Interviewer: How does a minibinder grip a site where a few oily side chains lie among charged groups and exposed backbone? The target is the bacterial ribonuclease VapC.

Its sequence is MRFLDTNVILRYLTRDDETKAEACYRLFQQVQQGAEELVTCEAIVTEVVYVLSSQRAPYRLSHEEIRARLVPILTLRGLRLPQKRVYIRALDLYASSPFLDFEDALAVAHMERQGVSEIVSYDRDFDLLADVQRVEP

The starting binder is QKLKKAEEMKKNGSSAKVNLEMAKKQAKSYEESKEGDYIFIEFKLKSGKSVLAVKDLNDGKVYMQELKN

Designer: It has to cover the oily surface while satisfying nearby hydrogen bonds. Initially, binder Val18, Met22, Val51 and Met64 meet a patch formed by target Pro98, Phe99 and Leu128, while binder Lys17 and Asn19 pair backbone to backbone with target Ala130 and Leu128. Every structure and binding outcome here is computed, and none is measured.

Interviewer: Each candidate changes the parent sequence, the best binder so far. Is Met22 to Phe with Met64 to Phe worse at binding?

Designer: Yes, it's predicted to be far worse. The methionines lie against target Asp127, Leu128, Pro98 and Phe99, whereas the candidate has no reliable placement. Rigid rings may fit poorly, but either change could be responsible.

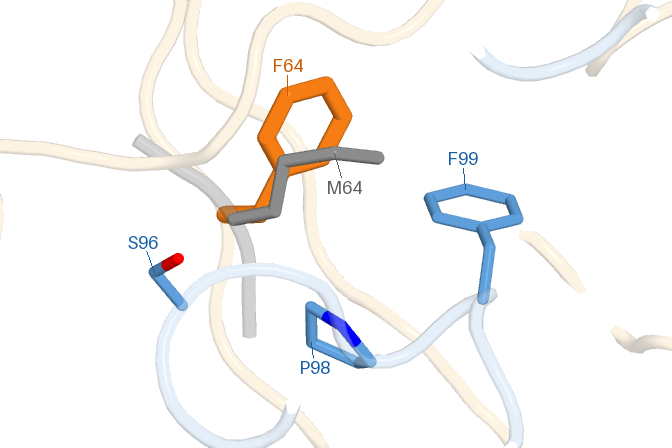
Met64 to Phe near target Pro98 and Phe99, with the old side chain gray, the new one orange and target residues blue. In every panel, a dashed line is a polar contact in that particular model; the description keeps to bonds found in a majority of the models.

Interviewer: Judge Gln65 to Glu with Glu66 to Gln: does binding drop?

Designer: Yes, predicted binding drops. Both strand positions graze target Pro98 before and after, and binder Gln66 also brushes target His63. The charge moves along by one residue, but these faint contacts don't explain the loss.

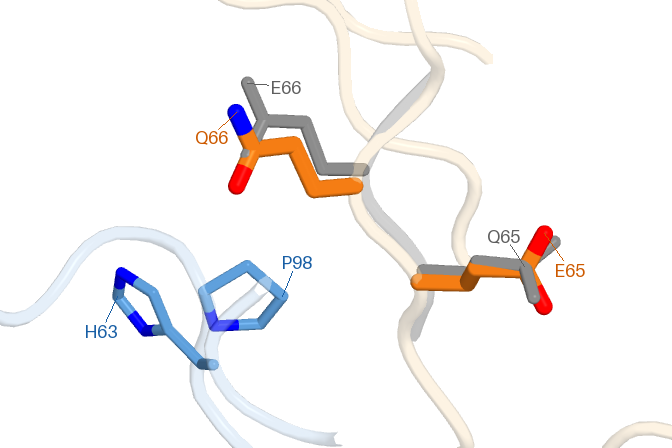
Gln65 to Glu and Glu66 to Gln beside target His63 and Pro98.

Interviewer: Consider Val18 to Pro with Lys44 to Thr. Does that raise, lower or preserve binding?

Designer: It lowers modelled binding. Binder Val18 rests on target Phe99, while proline only skims target Leu128 and Ala130. Binder position 44 makes no lasting contact either way. The lost packing may outweigh a new salt bridge from binder Lys17 to target Asp131.

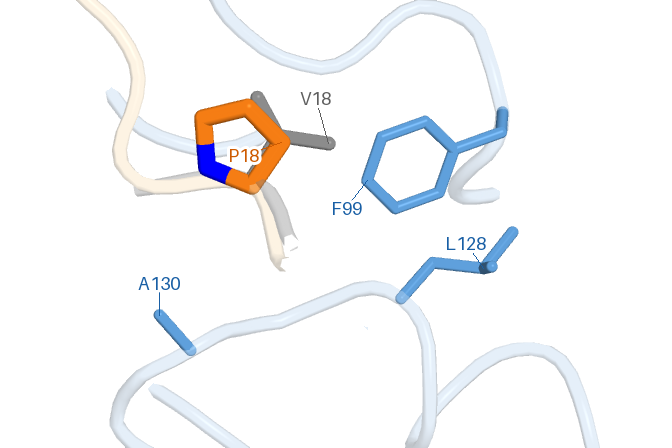
Val18 to Pro with target Phe99, Leu128 and Ala130.

Interviewer: Hypothetically, would Ala16 to Ser with Val18 to Phe make binding worse or better?

Designer: Worse, by prediction. The ring reaches target Phe99 and Leu128, and that salt bridge appears again. However, binder position 16 leaves target Ser96, and binder Met22 leaves target Leu128, perhaps displaced by the ring.

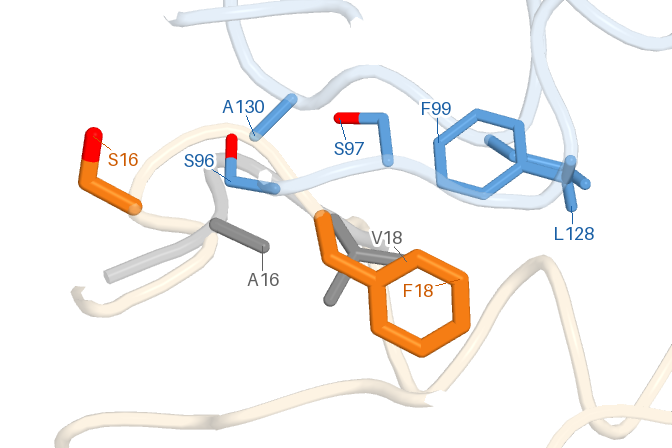
Ala16 to Ser and Val18 to Phe near target Ser96, Phe99 and Leu128.

Interviewer: Would Ser15 to Thr with Lys49 to Phe give weaker or stronger binding?

Designer: Weaker is the prediction. Binder position 15 still grazes target Ser96, but phenylalanine cannot replace the lysine's hydrogen bond to the backbone of target Pro98. Binder Ala16 also loses target Ser96. New packing of binder Leu45 against target Phe99, and binder Lys68 against target Ser62, apparently doesn't compensate.

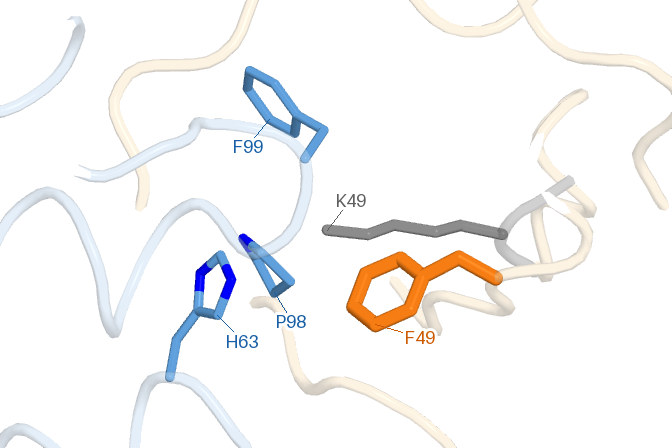
Lys49 to Phe beside target His63, Pro98 and Phe99.

Interviewer: Explain what Val18 to Met with Gln65 to Phe does.

Designer: It severely impairs predicted binding. In the parent sequence, the valine meets target Phe99 and the glutamine brushes target Pro98. The candidate finds no convincing position, so crowding is only a guess.

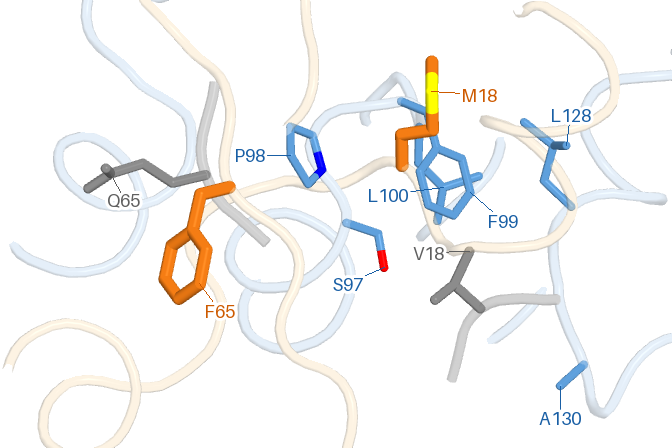
Val18 to Met and Gln65 to Phe, overlaid on the parent's pose near target Pro98 and Phe99.

Interviewer: Is Ser14 to Glu with Asn19 to Tyr worse than the parent sequence?

Designer: Yes, much worse in the predictions. The serine lightly touches target Ser96, and the asparagine pairs its backbone with target Leu128. Tyrosine could in principle keep that bond, but without a trustworthy complex the cause stays open.

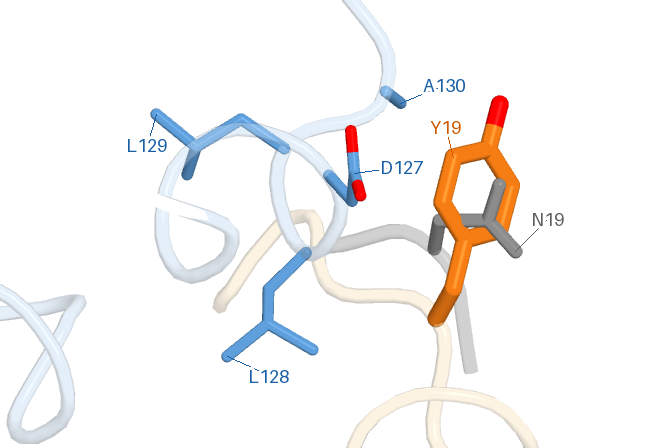
Asn19 to Tyr beside target Asp127, Leu128 and Ala130.

Interviewer: Judge Ser14 to Gly with Val18 to Tyr: does binding drop?

Designer: Yes, computed binding drops sharply. Contacts with target Ser96 and Phe99 give way to an uncertain arrangement. Glycine may loosen the binder loop, or tyrosine may be too bulky.

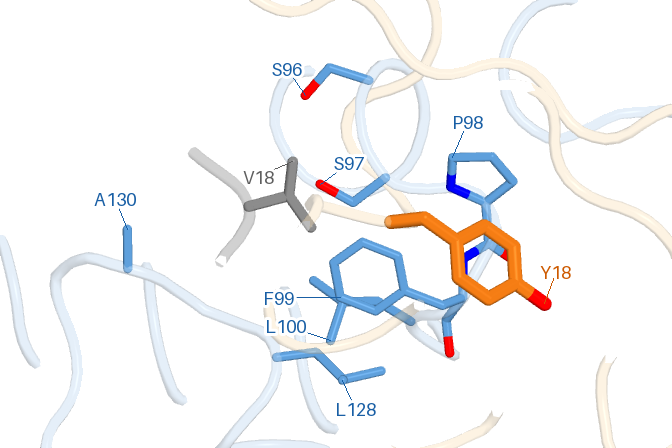
Val18 to Tyr, overlaid on the parent's pose near target Phe99 and Leu128.

Interviewer: Consider Lys17 to Phe with Val18 to Phe. Is binding raised, lowered or preserved?

Designer: Greatly lowered, as modelled. The original residues bond to the backbone of target Ala130 and cover target Phe99; the candidate has no dependable pose. Binder Phe18 still docks when paired with Ser16, so the adjacent second ring may add to the trouble.

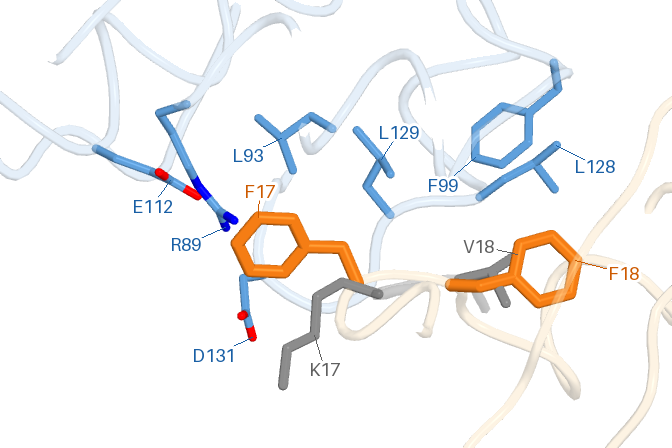
Lys17 to Phe and Val18 to Phe with target Phe99, Leu128 and Asp131.

Interviewer: Would Val18 to Ala with Asn19 to Asp make binding worse or better?

Designer: Worse, the predictions say. Aspartate keeps the backbone bond to target Leu128, but alanine scarcely reaches target Phe99. Thinner packing may be the cost, as may extra negative charge near the target's aspartates.

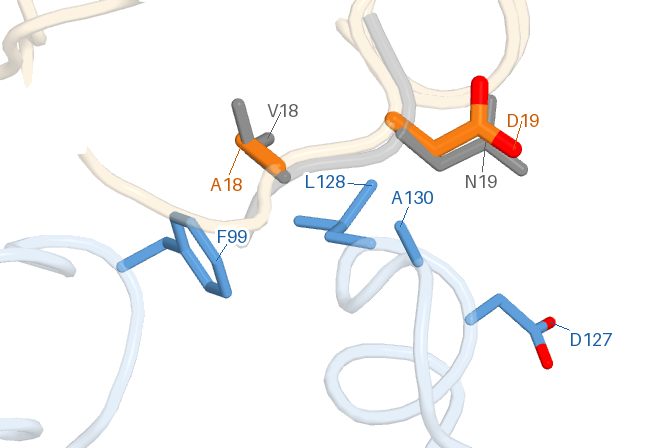
Val18 to Ala and Asn19 to Asp near target Phe99, Asp127 and Leu128.

Interviewer: Would Gln26 to Glu with Lys49 to Trp bind more weakly or more strongly?

Designer: It's expected to bind more weakly. Binder position 26 stays against target Leu128, and binder Leu45 gains target Phe99, but the hydrogen bond to target Pro98 disappears. Both aromatic replacements of binder Lys49 lose that bond, which suggests it matters.

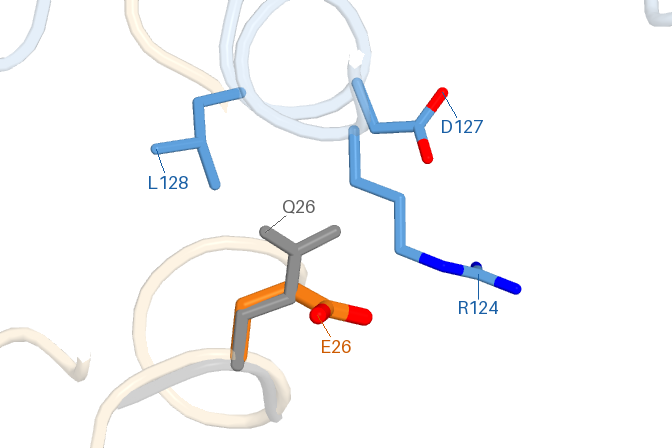
Gln26 to Glu beside target Arg124, Asp127 and Leu128.

Interviewer: Explain what Ala23 to Val with Lys68 to Val does.

Designer: It leaves predicted binding about the same, so the parent sequence stays. Binder Val23 settles against target Leu128, which alanine hardly reaches, while binder position 68 loses its hydrogen bond to the backbone of target Arg60. Gain and loss may cancel.

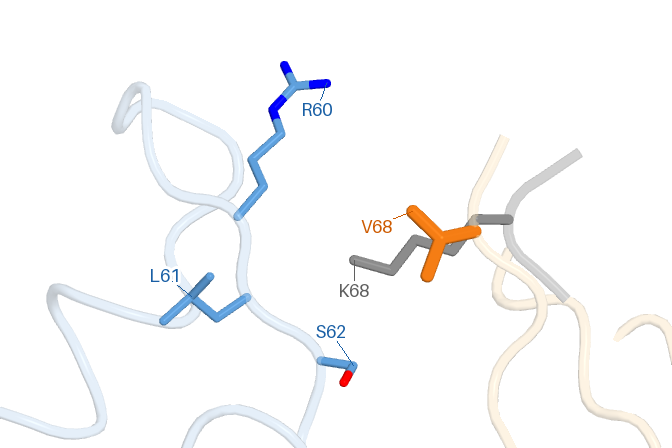
Lys68 to Val near target Arg60, Leu61 and Ser62.

Interviewer: Is Met22 to Asn with Ala23 to Met worse at binding?

Designer: No, it's predicted to be better, and it becomes the parent sequence. Binder position 22 trades packing for a hydrogen bond to the backbone of target Asp127, while binder Met23 spans target Leu128 and Phe99. Binder Leu45 meets that Phe99 too. The helix seems to divide polar and oily jobs more effectively, though neither change is isolated.

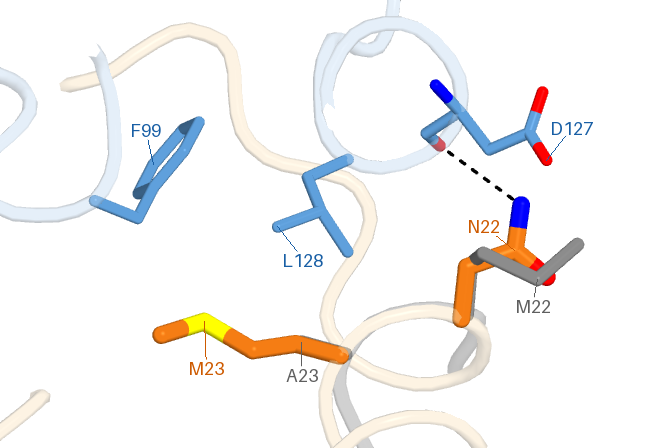
Met22 to Asn and Ala23 to Met with target Phe99, Asp127 and Leu128.

Interviewer: Judge Val18 to Ser with Leu45 to Met: does binding drop?

Designer: Yes, modelled binding drops. Serine still contacts target Phe99, but binder position 45 leaves that ring and merely grazes target Leu128. Although binder Asn19 gains packing against that leucine, poorer oily cover for the ring may dominate.

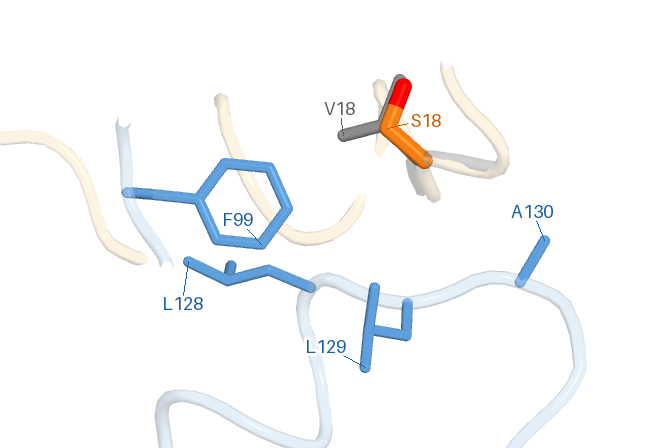
Val18 to Ser beside target Phe99, Leu128 and Ala130.

Interviewer: Consider Met64 to Leu with Lys68 to Arg. Does that raise, lower or preserve binding?

Designer: It raises predicted binding, and both changes carry forward. Leucine keeps the contacts with target Pro98 and Phe99, although binder Leu45 loses the latter. Arginine retains the bond to target Arg60 and adds packing against target Ser62. Either its broader tip or leucine's lower flexibility could help.

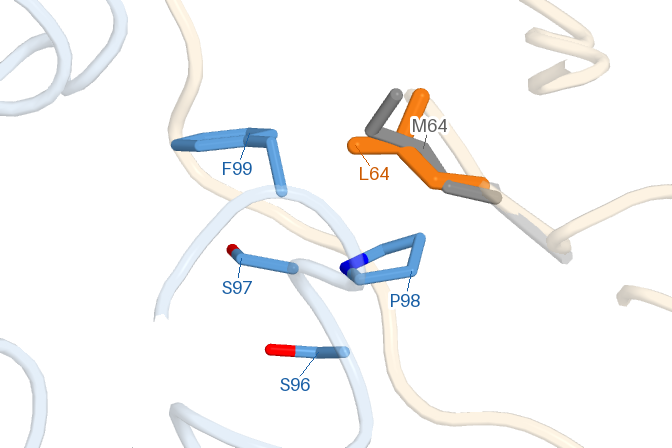
Met64 to Leu near target Pro98 and Phe99.

Interviewer: Hypothetically, would Ser50 to Thr with Val51 to Ile make binding worse or better?

Designer: Better, by prediction, and both are kept. Binder position 50 has no persistent target contact either way. Binder Val51 covers target Pro98, while isoleucine also reaches target Phe99, making its extra carbon a plausible but unproven cause.

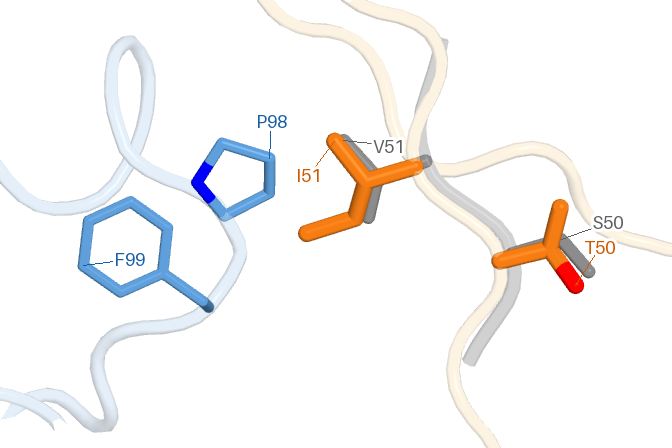
Ser50 to Thr and Val51 to Ile with target Pro98 and Phe99.

Interviewer: Which design is best overall?

Designer: That one, carrying Asn22, Met23, Thr50, Ile51, Leu64 and Arg68. It has a confidently modelled interface and is predicted to bind far better than the start.

Its sequence is QKLKKAEEMKKNGSSAKVNLENMKKQAKSYEESKEGDYIFIEFKLKSGKTILAVKDLNDGKVYLQELRN

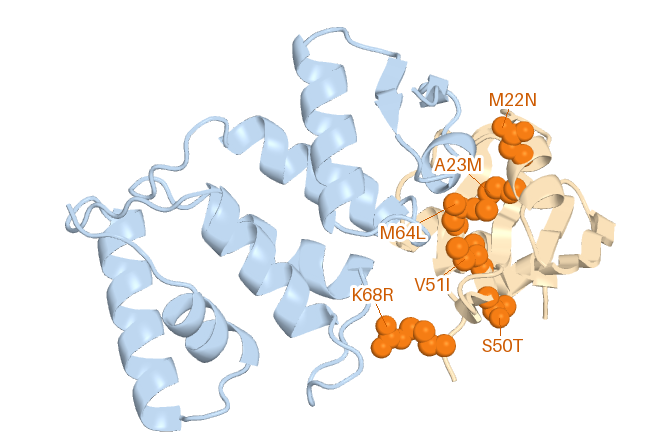
The final complex, with the target pale blue, the binder pale orange and side chains that differ from the start as orange spheres.

Interviewer: What does this target want from a binder?

Designer: The predictions favor nonaromatic, oily side chains over target Pro98, Phe99 and Leu128, supplied by binder Val18, Met23, Ile51 and Leu64. Around them, they favor hydrogen bonds to the target's backbone: binder Asn22, Gln26, Lys49 and Arg68 reach target Asp127, Arg124, Pro98 and Arg60 respectively, while binder Lys17 and Asn19 pair through their own backbones.

They disfavor aromatic rings at these interface positions wherever one appears, and every candidate replacing binder Val18 or Lys49 fares worse. Because the changes come in pairs, each preference is an inference, but the pattern favors keeping that valine and lysine and extending the oily cover without giving up the surrounding hydrogen bonds.